# Substitutions in an antibody Fv against a Bacillaceae DUF4240 protein

The starting design was an antibody Fv, modelled against an acidic surface of a DUF4240 domain-containing protein from Bacillaceae. All structures and binding effects here came from computation, not measurement.

Target: MTEKQMKQFEEALAKKLYKLDTEKHARSIGEAAYVDEETFFSPDFFLYARCLAVAKGKDFYEHVVKHPEAMPKDDEFEELLTLAAEAFEEKTKDEWDYVPSKDYETFSNERGWR

Starting design: VH: QVQLQQSRAELARPGASVKMSCKASGYNVIRAGIQWVKQRPGQALEWIGYIDLIFGYAKNNQKFKDKATLTADKSSSTAYMQLSSLTSDDSAVYYCAREYGRKSYWGQGTTLTVSS VL: DIVLTQSPAILSVTPGDSVSLSCRASQSVNFRLHWYQQRSHESPRLLITYASNLGSGIPSRFSGNGSGTDFTLNINSVETEDFGMYFCQQFYIGEYTFGGGTKLEIK

This is the structural model for those sequences.
Amino acid sequence: MTEKQMKQFEEALAKKLYKLDTEKHARSIGEAAYVDEETFFSPDFFLYARCLAVAKGKDFYEHVVKHPEAMPKDDEFEELLTLAAEAFEEKTKDEWDYVPSKDYETFSNERGWR
Amino acid sequence: QVQLQQSRAELARPGASVKMSCKASGYNVIRAGIQWVKQRPGQALEWIGYIDLIFGYAKNNQKFKDKATLTADKSSSTAYMQLSSLTSDDSAVYYCAREYGRKSYWGQGTTLTVSS
Amino acid sequence: DIVLTQSPAILSVTPGDSVSLSCRASQSVNFRLHWYQQRSHESPRLLITYASNLGSGIPSRFSGNGSGTDFTLNINSVETEDFGMYFCQQFYIGEYTFGGGTKLEIK
């Protein structure tokens, strides 16, 4: 993969993760699901559950976007977040410093958390 | 080159409050959710809580619910921890940390001494 | 809370020995367990992610295995730089917690 392709991968990933960053999706991830503001909810676990939904492929992802109850339960795939960075560092021996145009951290999608 | 720079050592009296800082710099700064960790001399690490730098979402270990208050300032990429009602048991090194992939980033620690 | 119990509390060895450190969780944390090393007067250093993945820049003499409730950190042929404290941390559900630590010291 070229450096341009690595950045394109990261951009696409960020947009897909942003789209899944909603309260409805967060309520459907199993034991760690969002309940209310007083119950502990791990923003990082939810991010990694969203990564798994993306990693399961286009058809699964598109289905889950429309059907939050189909989110993966009690599982995650953090490694998806680091794929571009690891590939870049292996190829160039320099540190990855690219920042995608979409913020995908949990709660970044304000409309999804009303 | 993500770096977490913590504030200077603190000396405080029992019953006082202190506020320490953890400034994130380098790439990916806006995604830096920060964990706070306590370590008394020769003791284990204790997880105090978590705060994200974007929205200030914070959750504390139940043990620290009334002891530690976590806040964040997105514009300066800085997390803060305020410790209240200090006792000698609060004398420790306090770390901030962030894990991303197979890397971790730890501040240098802030030493708090509470003297009677 | 999920309690992590590390054993032994102290492990005395000579350089060149191979050792295993135990971390047991009070309930399943799947693979969501990290191992940290802390040398004297230093901040903790990530060794192993997700129970078995070697951290960036960590020597291959370190390895981890286990899932659910029983986890092991292995150090093949201990070097003098390896002496210090080792902590496990779970990050699965609920409040994140650390184990009590194992001190690896020279015999």
């Amino acid at each position: 993969m070229t450096e341009k392709q690595m950045k394109q991968f990261e951009e696409a990933l960020a947009k897909k993760l942003y789209k899944l960053d909603t309260e409805k999706h967060a309520r459907s991830i199993g034991e760690a699901a969002y309940v209310d503001e007083e119950t502990f909810f791990s923003p990082d676990f939810f991010l990694y559950a969203r990564c798994l939904a993306v990693a399961k492929g286009k058809d699964f992802y598109e289905h889950v976007v429309k059907h939050p109850e189909a989110m993966p339960k009690d599982d995650e795939f953090e490694e998806l977040l680091t794929l571009a960075a690891e590939a870049f560092e292996e190829k160039t021996k320099d540190e990855w410093d690219y920042v995608p145009s979409k913020d995908y951290e949990t709660f970044s999608n304000e409309r999804g958390w009303r | 080159q993500v770096q977490l720079q913590q504030s200077r050592a603190e000396l405080a009296r029992p019953g006082a409050s202190v506020k320490m800082s953890c400034k994130a710099s380098g790439y990916n700064v806006i995604r830096a959710g920060i964990q706070w960790v306590k370590q008394r001399p020769g003791q284990a690490l204790e997880w105090i809580g978590y705060i994200d730098l974007i929205f200030g979402y914070a959750k504390n270990n139940q043990k620290f619910k009334d002891k530690a208050t976590l806040t964040a300032d997105k514009s300066s990429s800085t997390a803060y921890m305020q410790l209240s009602s200090l006792t000698s048991d609060d004398s420790a090194v306090y770390y901030c940390a962030r894990e991303y992939g197979r890397k971790s980033y730890w501040g240098q620690g802030t030493t708090l001494t509470v003297s009677s | 809370d999920i309690v992590l119990t590390q054993s032994p509390a102290i492990l005395s060895v000579t350089p060149g020995d191979s050792v295993s450190l135990s971390c047991r969780a009070s309930q399943s944390v799947n693979f969501r367990l990290h191992w940290y090393q802390q040398r004297s007067h230093e901040s903790p250093r990530l060794l192993i992610t997700y129970a078995s993945n070697l951290g960036s820049g960590i020597p291959s003499r370190f390895s981890g295995n286990g899932s659910g409730t029983d986890f092991t950190l292995n150090i093949n042929s201990v070097e003098t730089e390896d002496f210090g404290m080792y902590f496990c941390q779970q990050f699965y559900i609920g409040e994140y917690t650390f184990g009590g630590g194992t001190k690896l010291e020279i015999k």

H: and L: mark the binder's heavy and light chains, each numbered sequentially. In CDR-H2, H:Tyr50, H:Phe55 and H:Tyr57 covered target Pro43, Phe107 and Ser108. CDR-H1 reached target Trp96, Tyr104 and Glu105, while CDR-H3 hydrogen-bonded to target Glu78 and Leu81. The light chain met target Phe40, Ser42, Glu76 and Glu78.

## Round 1: H:Phe55 to Leu, H:Tyr57 to Met, H:Gly101 to Asn

According to the structural model, these substitutions greatly decreased binding, so the starting design remained the working design. Both rings had rested on target Phe107, and H:Tyr57 had also hydrogen-bonded to the target Phe41 backbone. H:Gly101 had bonded to target Glu78 through its own backbone. The variant had no reliable pose, leaving the culprit unknown.

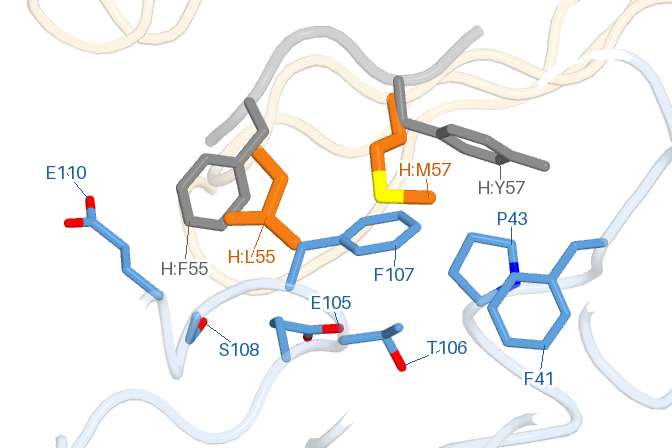
H:Tyr57 to Met and H:Phe55 to Leu, overlaid on the earlier pose near target Pro43 and Phe107, with old side chains gray, new ones orange and target residues blue. Each close-up shows one of several predicted models, with close polar atoms joined by dashes; only those that persist from model to model count as bonds in the text.

## Round 2: H:Phe55 to Leu, H:Lys59 to Leu

Under this pair, the predicted interface became much weaker, and both were dropped. H:Lys59 had lain against target Phe40 and hydrogen-bonded to the target Glu37 backbone. Leucine cannot make that side-chain bond, but the model could not place the variant, and H:Leu55 may have contributed too.

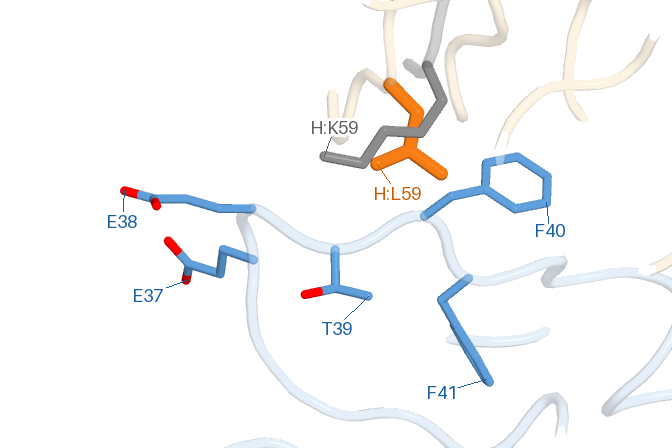
H:Lys59 to Leu near target Glu37 and Phe40.

## Round 3: H:Phe55 to Trp, L:Gly94 to Leu

As far as predicted binding went, this pair was detrimental and was set aside. It added bulk both against target Phe107 and Ser108 and in CDR-L3, where glycine had only grazed target Phe40. Crowding was plausible, though no dependable pose emerged to show it.

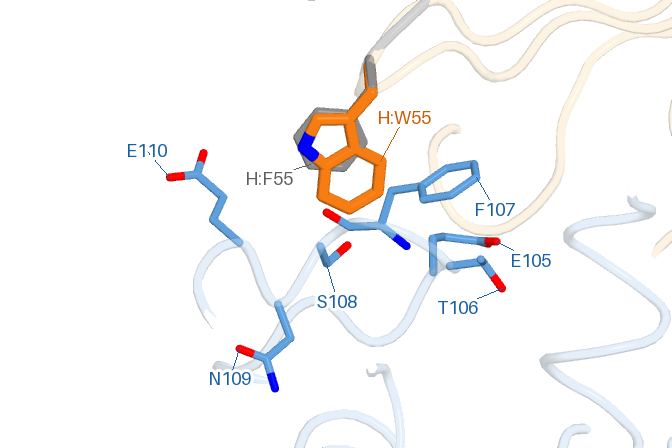
H:Phe55 to Trp, overlaid on the earlier pose near target Phe107 and Ser108.

## Round 4: H:Ile30 to Val

With valine in place, predicted binding fell, so isoleucine stayed. This CDR-H1 residue had merely brushed target Asp103. That contact did not explain why removing one carbon left the pose uncertain.

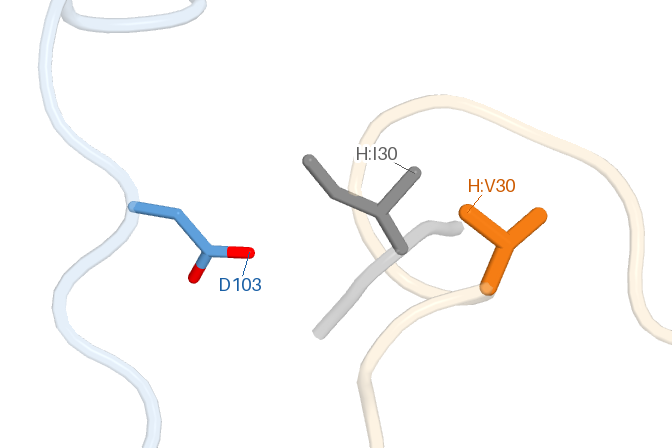
H:Ile30 to Val beside target Asp103.

## Round 5: L:Phe31 to Tyr, L:Arg32 to Phe, L:Tyr96 to Trp

The model indicated that this trio increased binding, and it became the working design. In CDR-L1, position 32 traded a salt bridge with target Glu76 for packing against target Phe45, Asp74 and Glu76. Position 31 had no lasting contact before or after, and L:Trp96 lost the tyrosine's hold on target Phe40 and Ser42.

Elsewhere, heavy-chain backbone hydrogen bonds appeared to target Asp44, Tyr48 and Glu78. The ring at 32 may have suited this partly aromatic patch better than a charge, but its effect was never isolated.

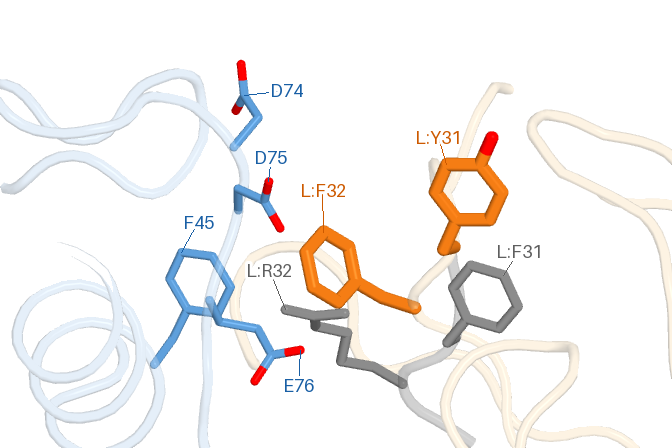
L:Arg32 to Phe and L:Phe31 to Tyr near target Phe45, Asp74 and Glu76.

## Round 6: H:Tyr27 to Arg, H:Ala32 to His, H:Tyr100 to Gln

Under these substitutions, the modelled interface became far weaker, and none was kept. H:Tyr27 had packed against target Ala85 and Trp96, and H:Tyr100 against target Leu81 and Thr82. H:Ala32 had lightly touched target Asp44, Tyr48 and Glu105. Lost ring packing or crowding by histidine could have been responsible, but the binder's position was unresolved.

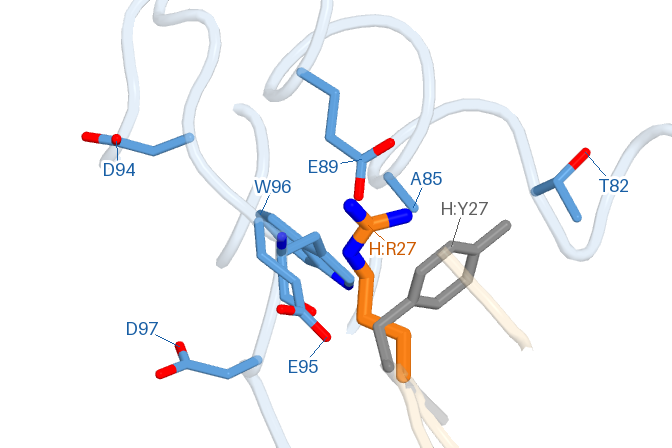
H:Tyr27 to Arg, overlaid on the earlier pose near target Ala85 and Trp96.

## Round 7: H:Asn28 to Leu, H:Phe55 to Trp, L:Tyr92 to Phe

For predicted binding, this set was strongly detrimental and was discarded. H:Asn28 had hardly reached target Glu10. Tryptophan again enlarged the ring against target Phe107, while phenylalanine removed the L:Tyr92 hydroxyl, a likely source of its hydrogen bond to target Glu31. No trustworthy pose was available to separate these effects.

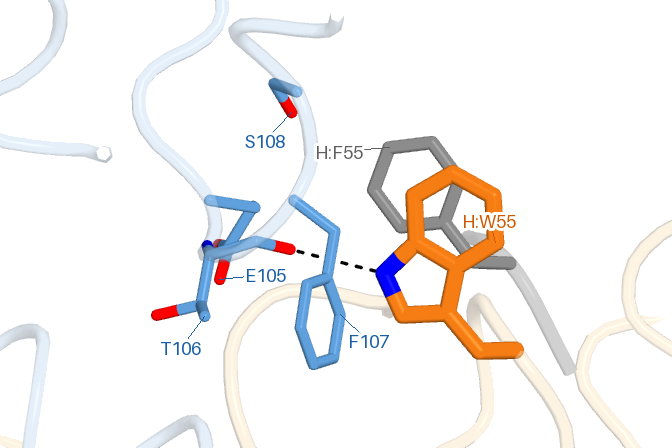
H:Phe55 to Trp near target Phe107 and Ser108.

## Round 8: H:Tyr57 to Gly, H:Tyr100 to His, L:Tyr92 to Gly

With these in place, computed binding fell sharply, and the working design was unchanged. H:Tyr57 had covered target Phe40, Pro43 and Phe107, H:Tyr100 target Leu81 and Thr82, and L:Tyr92 target Glu31. Deleting two side chains and shrinking another probably removed too much surface, and the model found no convincing fit.

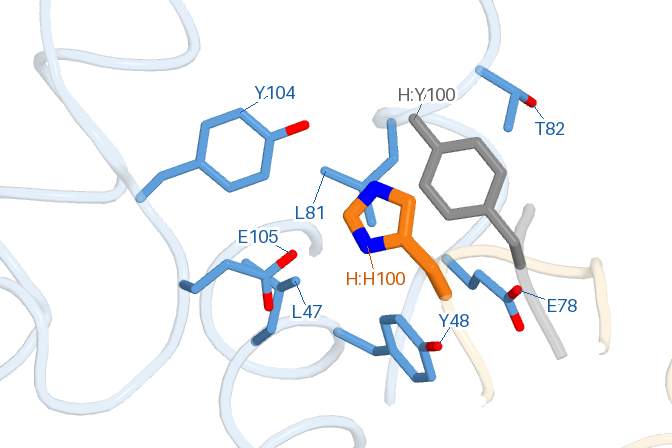
H:Tyr100 to His near target Glu78, Leu81 and Thr82.

## Round 9: H:Phe55 to Ile, L:Trp96 to Tyr

According to the model, this pair increased binding, and both were carried forward. H:Ile55 packed against target Phe107 and Ser108, where phenylalanine had by then engaged only Phe107. The restored L:Tyr96 regained packing with target Phe40 and Ser42 and its hydrogen bond to Ser42.

Nearby, H:Trp47 settled against target Phe40, although H:Asp52 came close to the like-charged target Glu105. Either substitution could have supplied the gain, but position 55 evidently did not require a ring.

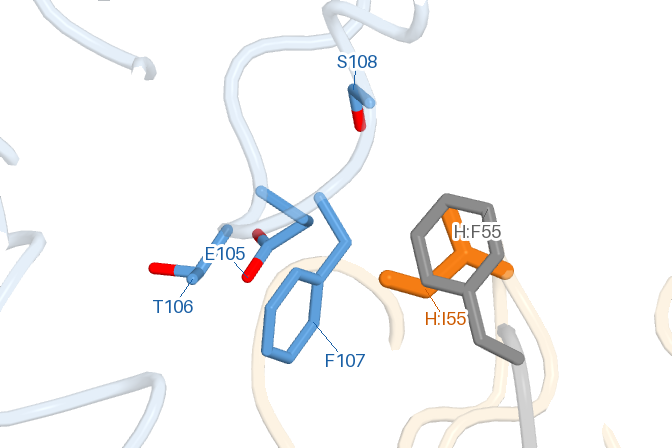
H:Phe55 to Ile near target Phe107 and Ser108.

## Round 10: H:Tyr50 to Ile, L:Glu95 to Ile

Under this pair, the predicted interface became much weaker, so neither was retained. H:Tyr50 had packed against target Pro43 and Asp44 and hydrogen-bonded to Asp44, which an isoleucine side chain cannot do. L:Glu95 had only skimmed target Phe40. That made the tyrosine the likelier loss, though the variant could not be placed reliably.

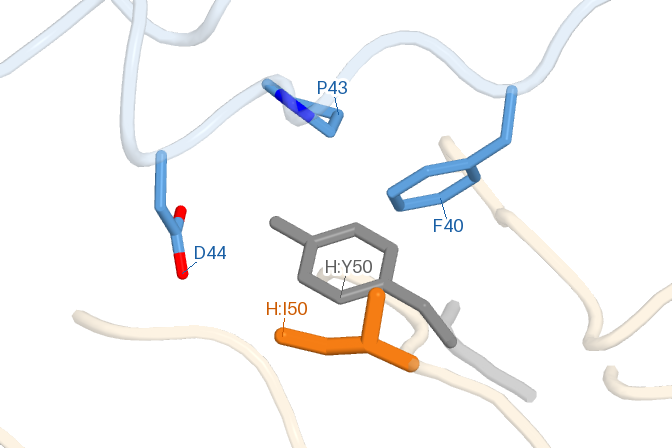
H:Tyr50 to Ile, overlaid on the earlier pose near target Phe40, Pro43 and Asp44.

## Round 11: L:Tyr92 to Ser

As far as modelled binding went, serine was highly detrimental, and tyrosine stayed. This CDR-L3 ring had spanned target Glu31, Phe45 and Asp74, hydrogen-bonding to Asp74. The variant lacked a settled pose. Serine keeps a hydroxyl, so this lone substitution suggested that the ring's reach and surface mattered.

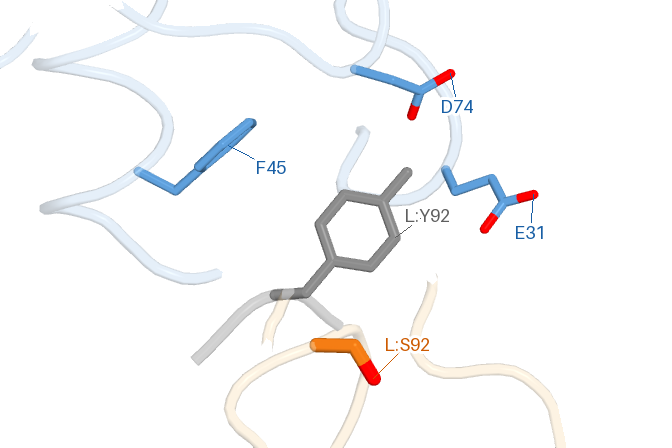
L:Tyr92 to Ser near target Glu31, Phe45 and Asp74.

## Round 12: H:Tyr57 to Phe, H:Gly101 to Ser

With this pair in place, predicted binding fell steeply, and it was rejected. Phenylalanine could in principle have preserved the packing against target Pro43 and Phe107. Serine might have disturbed the CDR-H3 backbone bonded to target Glu78, since glycine permits unusual backbone angles. With the pose in doubt, that remained a guess.

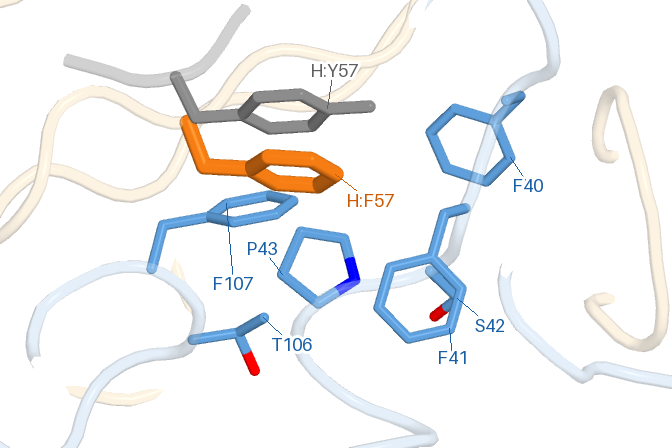
H:Tyr57 to Phe, overlaid on the earlier pose near target Pro43 and Phe107.

## Round 13: L:Phe91 to Met

The model predicted that methionine greatly increased binding, and it joined the working design. L:Phe91 had made no persistent target contact, whereas L:Met91 hydrogen-bonded to target Ser42 through its backbone. H:Tyr27, H:Tyr50 and H:Ile54 gained packing against target Trp96, Phe40 and Asp103, respectively. The benefit therefore looked indirect, perhaps because a flexible side chain let the loops settle.

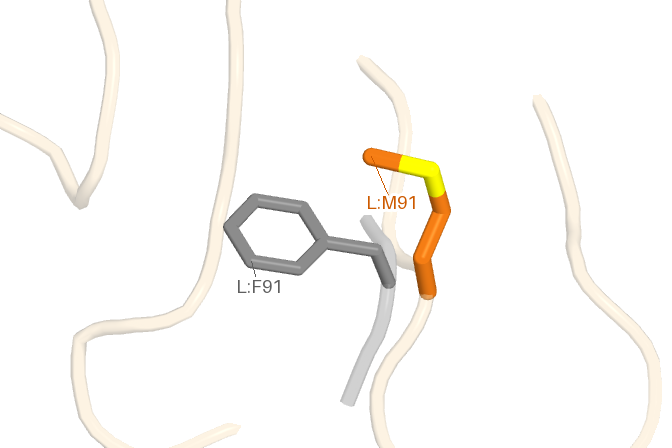
L:Phe91 to Met, with no target residue close enough to be drawn.

## Round 14: H:Ile30 to Lys, L:Tyr96 to Phe

Under these substitutions, the computed interface became far weaker, and both were discarded. H:Ile30 had grazed target Glu105, and lysine found no steady partner despite the acidic surroundings. L:Phe96 still packed against target Phe40 and Ser42 but lost the hydrogen bond to Ser42. The L:Met91 bond to that serine also disappeared. The missing hydroxyl may have mattered, though position 30 had already proved sensitive alone.

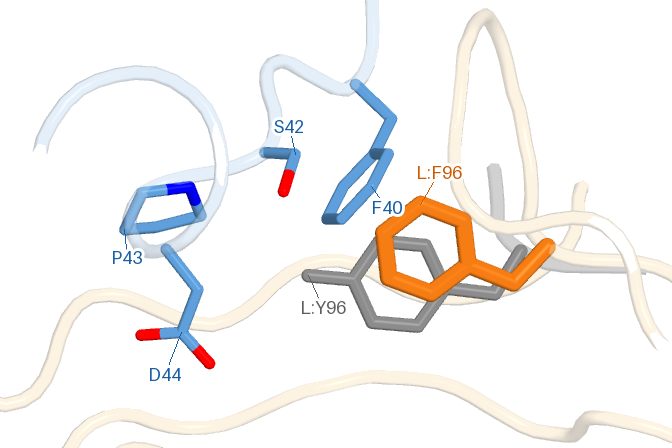
L:Tyr96 to Phe near target Phe40 and Ser42.

## Round 15: H:Tyr27 to Phe, H:Tyr100 to Leu, L:Tyr96 to Ile

For expected binding, this trio was very detrimental and was not adopted. H:Tyr27 had rested on target Trp96, H:Tyr100 had hydrogen-bonded to the target Leu81 backbone, and L:Tyr96 had bonded to target Ser42. Every replacement removed a hydroxyl and two also removed rings, but no credible pose showed which loss counted.

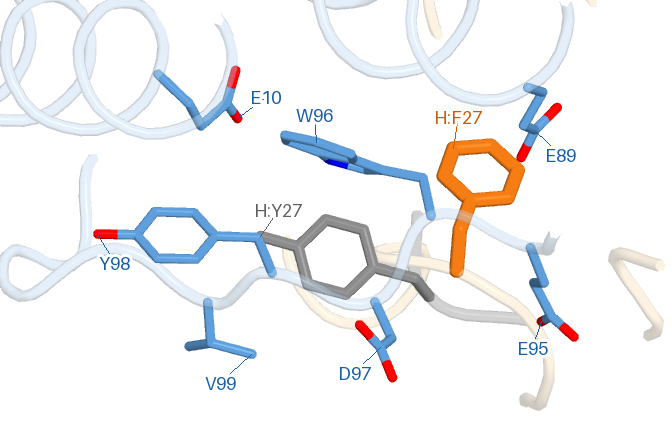
H:Tyr27 to Phe near target Trp96 and Asp97.

## What this target wants from a binder

The best design came from round 13, with a confidently modelled interface and far better predicted binding than the start. It carried H:Phe55 to Ile, L:Phe31 to Tyr, L:Arg32 to Phe and L:Phe91 to Met.

Final design: VH: QVQLQQSRAELARPGASVKMSCKASGYNVIRAGIQWVKQRPGQALEWIGYIDLIIGYAKNNQKFKDKATLTADKSSSTAYMQLSSLTSDDSAVYYCAREYGRKSYWGQGTTLTVSS VL: DIVLTQSPAILSVTPGDSVSLSCRASQSVNYFLHWYQQRSHESPRLLITYASNLGSGIPSRFSGNGSGTDFTLNINSVETEDFGMYFCQQMYIGEYTFGGGTKLEIK

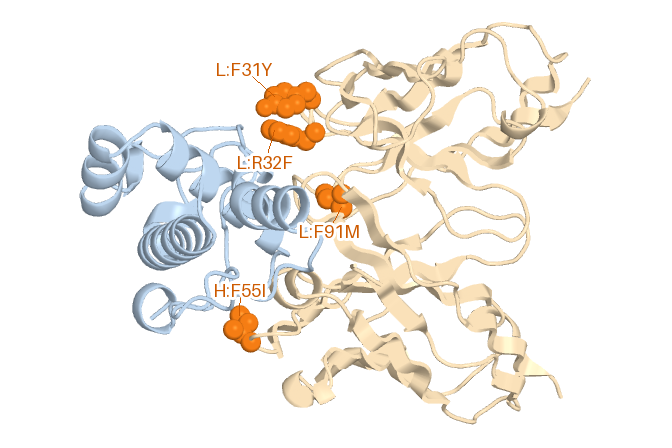
The whole final complex, with the target pale blue, the binder pale orange and side chains that differ from the start as orange spheres.

The predictions favored tyrosines that both packed and hydrogen-bonded: L:Tyr92 at target Phe45 and Asp74, L:Tyr96 at target Phe40 and Ser42, H:Tyr50 at target Pro43 and Asp44, and H:Tyr100 at target Leu81. Only L:Tyr92 was tested alone. They also favored flexible methionine at L:91 and, less certainly, phenylalanine at L:32 against target Phe45, with H:Ile55 and H:Tyr57 over target Phe107.

In the final model, H:Arg31 and H:Arg102 formed salt bridges with target Glu105 and Glu79, but variants that added positive charge at H:27 or H:30 fared poorly. The predictions also argued against shrinking the interface tyrosines, placing leucine or tryptophan at H:55, or replacing H:Ile30 or H:Gly101, although most of those warnings rested on combined substitutions.